# Side-chain changes in a minibinder against the PTS system mannose-specific EIIAB component

The starting design was an 83-residue minibinder with three helices, modelled against the mannose-specific EIIAB component of the bacterial phosphotransferase system (PTS). Every structure and binding outcome here was computed, and nothing was measured.

Target sequence: MNIVLARIDDRLIHGQVVTTWAKETKCERIIVCNDEISRDTIRKTLLTQVAPPGITASVVDIDKTIRVYNNPKYAETRALLLFTNPTDVLRLVEGGVGIKSVNIGGMSFKEGKRQITKVVSVNEQDVKAFQELHNRGVELEIRKVTSDSKVDLMSVLNGGH

Starting design: QVIDVEKLNKEEKIALVREVFFRIIFTAFTFLLDLYEETDDIELVQKGVKGVLEIHKMKNEILEELGASDGEKDKQQKEFQNE

Folding the sequences together gives this model.
Amino acid sequence: MNIVLARIDDRLIHGQVVTTWAKETKCERIIVCNDEISRDTIRKTLLTQVAPPGITASVVDIDKTIRVYNNPKYAETRALLLFTNPTDVLRLVEGGVGIKSVNIGGMSFKEGKRQITKVVSVNEQDVKAFQELHNRGVELEIRKVTSDSKVDLMSVLNGGH
Amino acid sequence: QVIDVEKLNKEEKIALVREVFFRIIFTAFTFLLDLYEETDDIELVQKGVKGVLEIHKMKNEILEELGASDGEKDKQQKEFQNE
Repeated sequence: MNIVLARIDDRLIHGQVVTTWAKETKCERIIVCNDEISRDTIRKTLLTQVAPPGITASVVDIDKTIRVYNNPKYAETRALLLFTNPTDVLRLVEGGVGIKSVNIGGMSFKEGKRQITKVVSVNEQDVKAFQELHNRGVELEIRKVTSDSKVDLMSVLNGGH
Repeated sequence: QVIDVEKLNKEEKIALVREVFFRIIFTAFTFLLDLYEETDDIELVQKGVKGVLEIHKMKNEILEELGASDGEKDKQQKEFQNE
């Protein structure tokens, strides 16, 4: 599997994904990588139906994502991977998936999280996962849209709790 | 923005059908995703999903009349999900 983008965006498949990121990356498949959503038949059905012409959308759990990554059938598949959190990205990297850079597009504020930018909020588990990804040499960059300048996540993360 | 449908060739008609129905379906499913996350009325969400799937079926019927199909994309998506 050829990963053309790994993006954290807790809104998953929405207008910016289909109009800017999918177009810019020329992906042929959008893969939502999430255990809970992969078991939610209604949400999975809805997410798999919103792909633009020429692109397929899929929802798979983390273990299956690792298997598909290593499957020769999909070796030339240009995939955009979507995550809701950095812990699931780290699980792929620990599983041997070759992710060199992660785009953080959005992580919504929720109770128990602290806001570090207008579009990114984190809890303690998120911070631990980001630190480990960073220690493994993974680039962590914040951009909401393709035309934004990259902001280094670790620089912003260290400026607060 | 004004499109003369009578001047479109077959391939242009197919592309227009795909784009128009994609916009309808995307908007509807995005709304249903938001509704599913905020309501306990799962039956209402399921009725909405059924309605949008009928629109998807209508798109496929129109494409077939034009000599096109999205069936291979749908099959590939299901195969990927089941692997």

Binder helix 1 laid F22, F26, F29, L32 and L33 along a largely nonpolar target surface that included L46, L47 and V50 through P53. Farther along that helix, Y36 and E37 met target D40 and R43. Helix 2 touched target I42 and L46. Helix 3 hydrogen-bonded to the target backbone and set F80 against a second patch around target I31, V68 and Y74. Each step modified the best design so far, called the reference.

Step 1. F29L/E37D/V49S greatly improved predicted binding and became the reference. On helix 1, leucine 29 kept the phenylalanine's contacts with target L46, Q49 and V50, and the shorter acid at 37 kept the salt bridge to target R43. On helix 2, valine 49 had rested on target L46, which serine only grazed. Smaller side chains may have eased crowding, but the contacts did not explain the gain or single out one change.

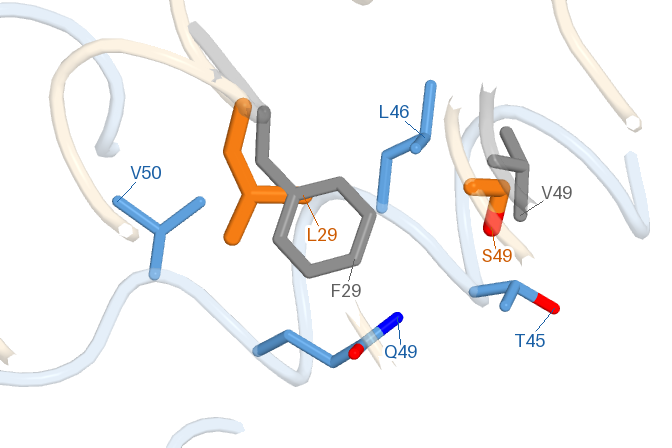
F29L and V49S beside target T45, L46, Q49 and V50, with old side chains gray, new ones orange and target residues blue. In every panel, a dashed line is a polar contact in that particular model; a bond that most other predictions lack is treated as absent in the text.

Step 2. Y36R/Q81I was predicted to be severely damaging and was discarded. Binder Y36 had hydrogen-bonded to target D40 and lain against I42 and R43, while the backbone of binder Q81, on helix 3, had bonded to target K64. The variant could not be placed reliably. Arginine near target R43 might have caused repulsion, though the two changes were not separated.

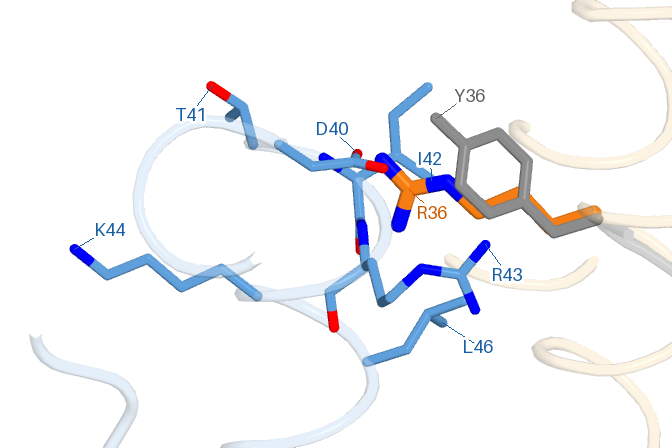
Y36R laid onto the earlier design's pose, near target D40, I42 and R43.

Step 3. With F22S/E79D, the modelled interaction got much weaker, so the reference stood. Binder F22 had covered target A51, P52 and P53, whereas E79 on helix 3 had only brushed target K73 and Y74. No dependable complex emerged. Aromatic rings pack well against prolines, making the loss of the ring the likelier cause.

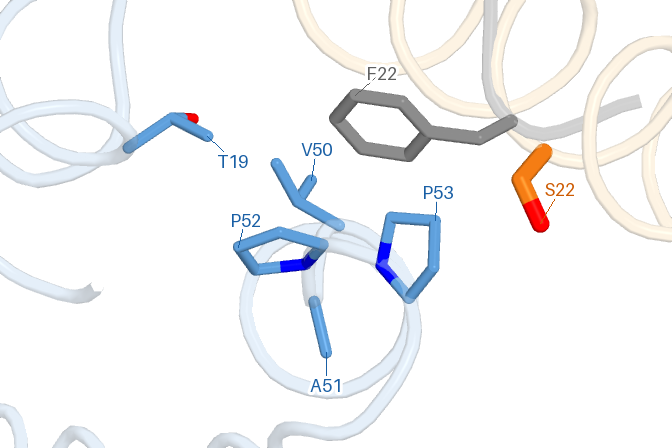
F22S with target V50, A51, P52 and P53.

Step 4. L33F was computed to be highly unfavorable and was dropped. The binder's leucine had sat among target H14, L46 and L47, and with phenylalanine the binding arrangement became uncertain. Both residues are hydrophobic, so the site probably lacked room for a larger, rigid ring.

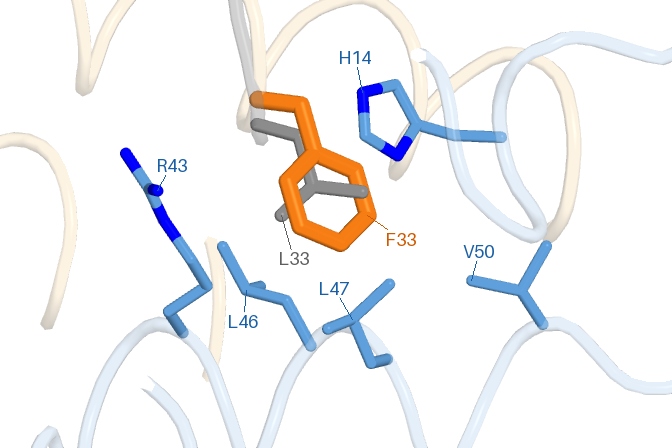
L33F among target H14, R43, L46 and L47.

Step 5. D37V/F80L/E83G sharply reduced predicted binding and was not kept. Binder D37 and the terminal E83 had formed salt bridges with target R43 and K73, respectively, and binder F80 had lain against target R29, I31, S58, V60, V68 and Y74. The variant had no trustworthy placement. Two charges and a ring disappeared together, and any of them could have mattered.

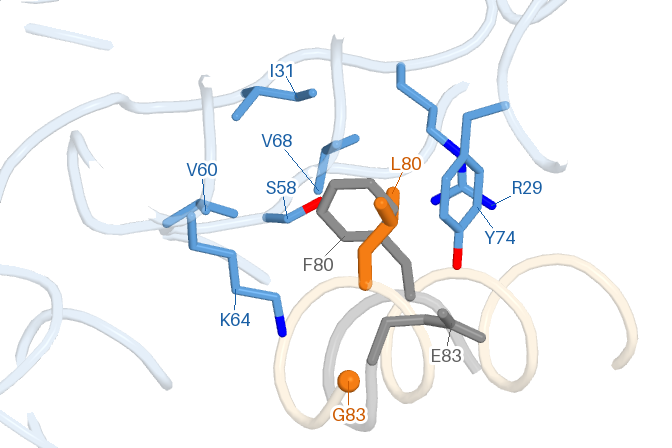
F80L and E83G near target R29, I31, K64, V68 and Y74.

Step 6. F80I made the modelled interaction far weaker, and the reference kept its phenylalanine. Isoleucine still reached target R29, S58 and Y74, but lost I31, V60, V68 and the backbone hydrogen bond to K64. The shorter, branched side chain apparently could not span the nonpolar part of this patch.

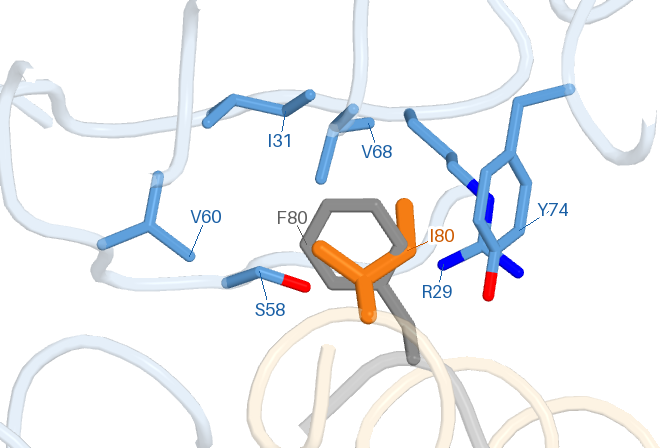
F80I with target R29, I31, S58, V60, V68 and Y74.

Step 7. F80E was predicted to be very damaging and was rejected. Its contacts could not be read because the binder's position was uncertain. Although target R29 offered a nearby positive charge, a carboxylate was probably a poor substitute for a ring against target I31, V60 and V68, since removing water from a charged group is costly.

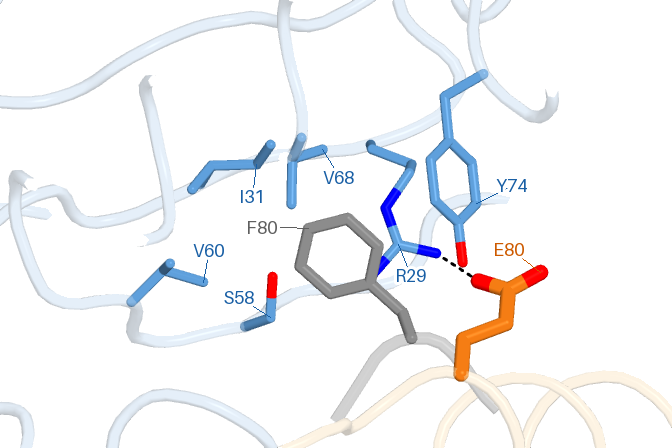
F80E beside target R29, I31, V60 and V68.

Step 8. Q46E reduced predicted binding and was left behind. Both glutamine and glutamate at this helix 2 position leaned on target I42, so the contacts did not account for the difference. The two are nearly the same shape, which suggested that charge was unwelcome beside that nonpolar side chain.

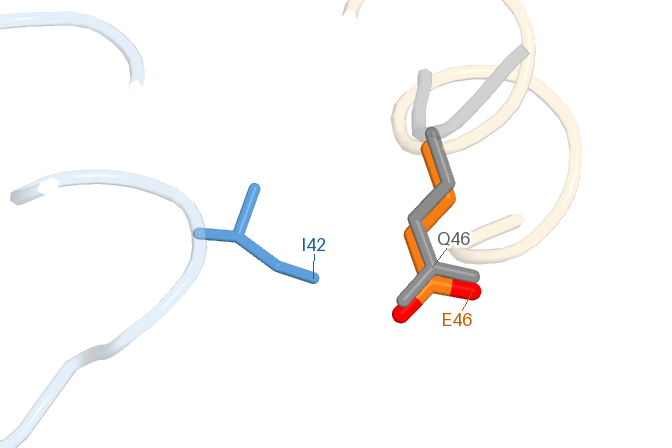
Q46E next to target I42.

Step 9. L29S/K73L was computed to be favorable and gave the new reference. Serine 29 only skimmed target L46, Q49 and V50, where leucine had packed, while binder I25 gained contact with target Q49. On helix 3, binder K73 had hydrogen-bonded to the backbone of target P52 and I55; leucine instead lay against G54 and kept the contact with T56. Nonpolar packing may have compensated for those bonds, or helix 1 may have settled differently, but neither change was tested alone.

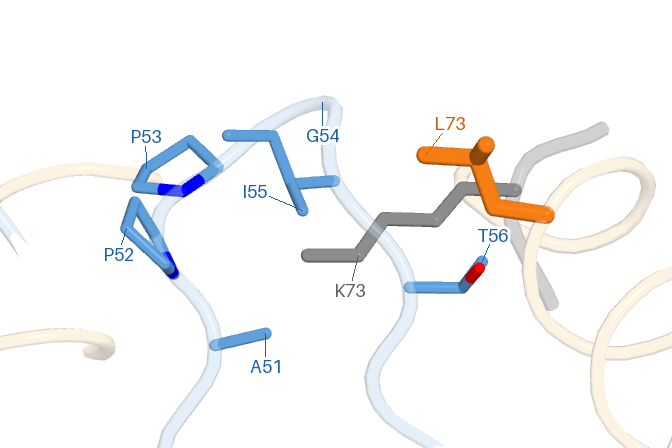
Binder K73L beside target P52, G54, I55 and T56.

Step 10. Predicted binding was greatly reduced by F22L/Q46E, and neither change was retained. Leucine 22 touched only target P53, where the ring had also covered A51 and P52, and glutamate 46 scarcely reached target I42. Q46E alone had cost less on the previous reference, suggesting that the lost ring added to the harm.

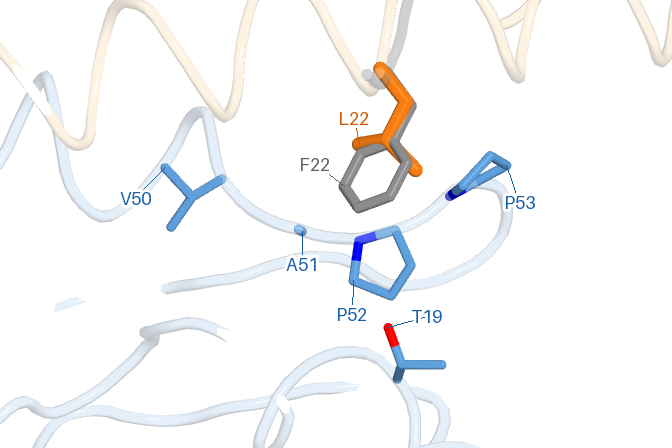
F22L with target A51, P52 and P53.

Step 11. L33E/Q46S/E83R was computed to be strongly unfavorable, leaving the reference in place. Binder L33 had nestled against target R43, L46 and L47, and binder Q46 against target I42. Binder E83 had paired with target K73 and hydrogen-bonded to Y74. No reliable arrangement was found for the variant. An acid among leucines and a reversed charge beside a lysine were both plausible causes.

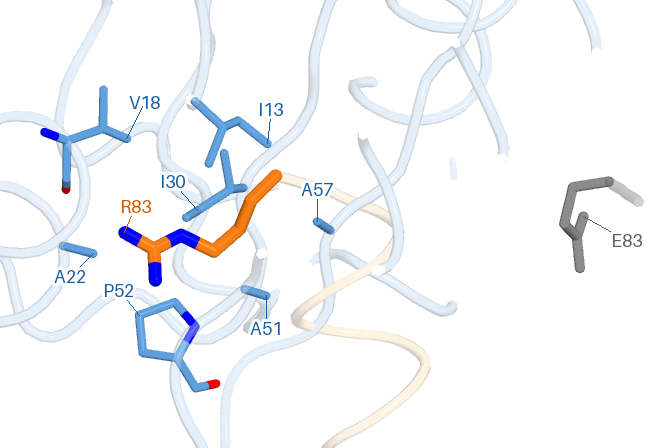
E83R overlaid on the earlier design's pose, with target I13, V18, A51 and P52.

Step 12. Q81M left predicted binding essentially unchanged and was not adopted. Methionine gave up the glutamine's hydrogen bond to the backbone of target V59, rested on S58 and kept the backbone bond to K64. Binder Q76 and Q77 also gained hydrogen bonds to target R29, so gains and losses may have balanced.

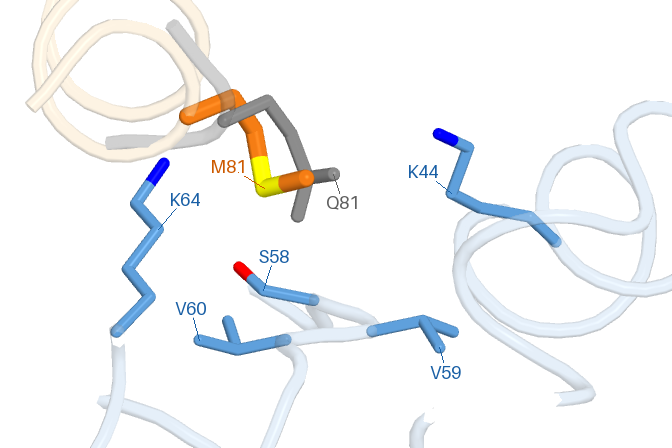
Q81M near target K44, S58, V59 and K64.

Step 13. The modelled interaction got weaker with L53R/L73S, which was set aside. Position 53 on binder helix 2 made only glancing contact, with target Q49 before and with T45 and Q49 after. Serine 73 hardly reached target T56, where leucine had covered G54 and T56. Binder R18 also lost target P53, and binder E79 lost a salt bridge to target K73. Reduced packing at binder position 73 was a plausible cause, though not an isolated one.

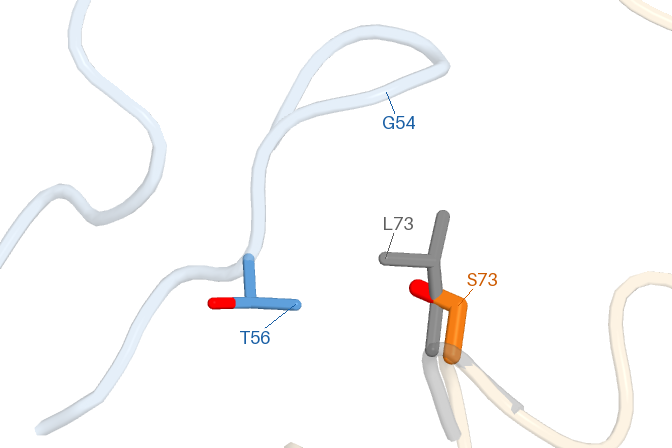
L73S beside target G54 and T56.

Step 14. F22L/N82Q was predicted to be highly damaging and was discarded. Leucine 22 again held target P53 but lost A51 and P52. In the binder's tail, both asparagine and glutamine at 82 merely grazed target K64. Together with steps 3 and 10, this pointed to a need for the ring at 22, although that position was never changed alone.

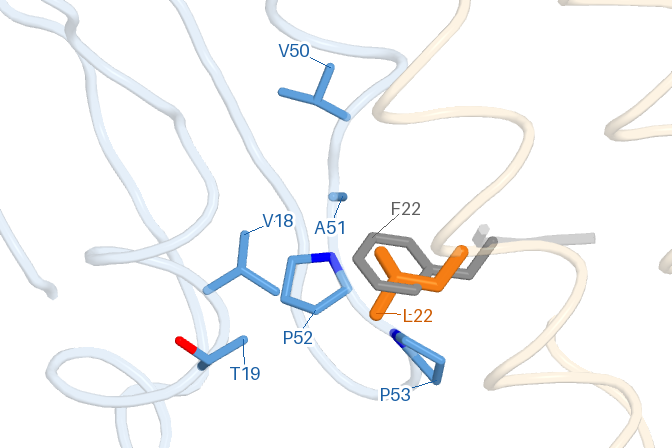
F22L near target V18, T19, A51, P52 and P53.

Step 15. I42V/E79F was computed to be unfavorable, and the reference stayed. Binder position 42, on helix 2, remained at the fringe of the target's own I42. Phenylalanine 79 exchanged the salt bridge to target K73 for packing against R29, Y74 and T77 and a backbone bond to Y74. Binder E83 gained target V68, but binder R18 lost target P53 and binder L73 lost target G54 and T56. The new contacts may have drawn the binder away from older ones.

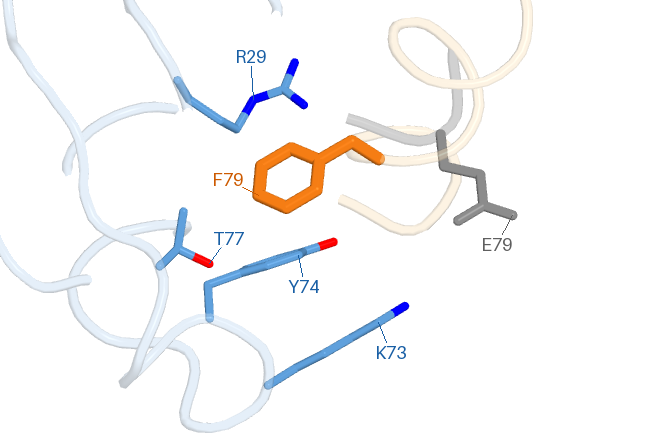
E79F among target R29, K73, Y74 and T77.

Step 16. I25M was predicted to be advantageous and was carried forward. On helix 1, methionine made less contact with target Q49 than isoleucine had. Elsewhere, binder S29 and S49 came to rest on target L46, and binder L53 on target T45. The benefit therefore seemed indirect, perhaps because a flexible, unbranched side chain let helices 1 and 2 sit closer to the target.

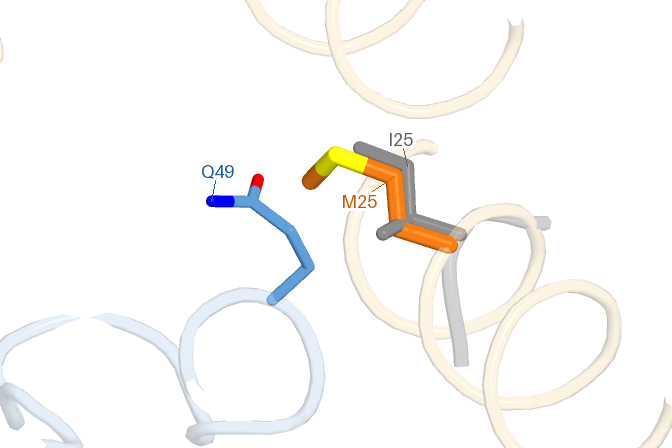
I25M next to target Q49.

Step 17. L33V/S49E/F80N made the modelled interaction much weaker and was rejected. Binder L33 had contacted target H14, R43, L46 and L47, binder S49 had touched target L46, and binder F80 had occupied the patch around target I31 and V68. The variant's placement was too uncertain to interpret. It probably disturbed both hydrophobic regions at once, with a shorter side chain at 33, a charge at 49 and a small amide at 80.

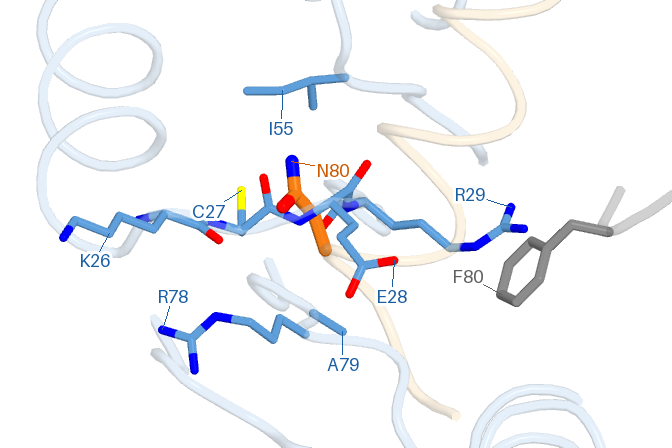
F80N superimposed on the earlier design's pose, with target K26, E28, R29 and R78.

Step 18. Q76E was predicted to be tolerated, with no clear gain, so the reference kept glutamine. Either residue at this helix 3 position only brushed target R29. The added negative charge formed no salt bridge, perhaps because it lay too far toward the edge of the interface.

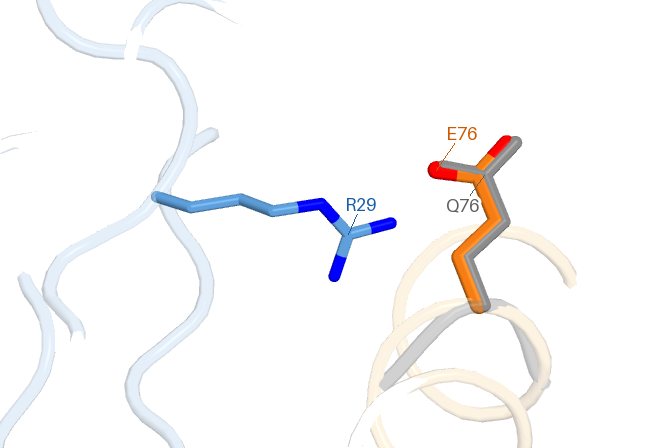
Q76E beside target R29.

The best design overall came from step 16 and differed from the start by I25M/F29S/E37D/V49S/K73L. Its predicted binding was greatly improved, and its interface was modelled with confidence.

Final design: QVIDVEKLNKEEKIALVREVFFRIMFTASTFLLDLYDETDDIELVQKGSKGVLEIHKMKNEILEELGASDGELDKQQKEFQNE

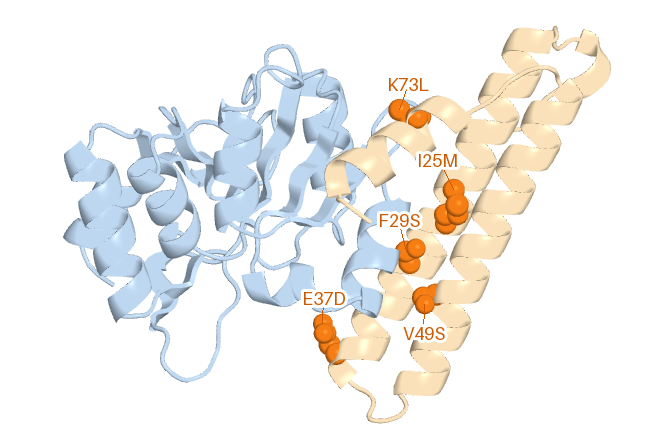
The final complex, with the target pale blue, the binder pale orange and the side chains that differ from the start as orange spheres.

The predictions favored a binder that covered two hydrophobic regions of this target with well-fitted side chains. On helix 1, that meant phenylalanine at 22 against target A51 to P53 and leucine at 33 against target L46 and L47, with the untested F26 between them. On helix 3, it meant phenylalanine at 80, reaching target I31, V68 and Y74. Single changes gave the firmest evidence for L33 and F80.

Around these anchors, the favored design had tyrosine at 36 for target D40, an acid at 37 for target R43 and neutral glutamine at 46 for target I42. Methionine at 25 helped on its own, whereas small residues at 29 and 49 and leucine at 73 were supported only in combinations. Binder positions 76 and 81 each accepted the single change tried there. The predictions argued against replacing the rings at 22 and 80, enlarging 33, putting charge against nonpolar target side chains, or gaining contacts at the edge at the expense of established ones.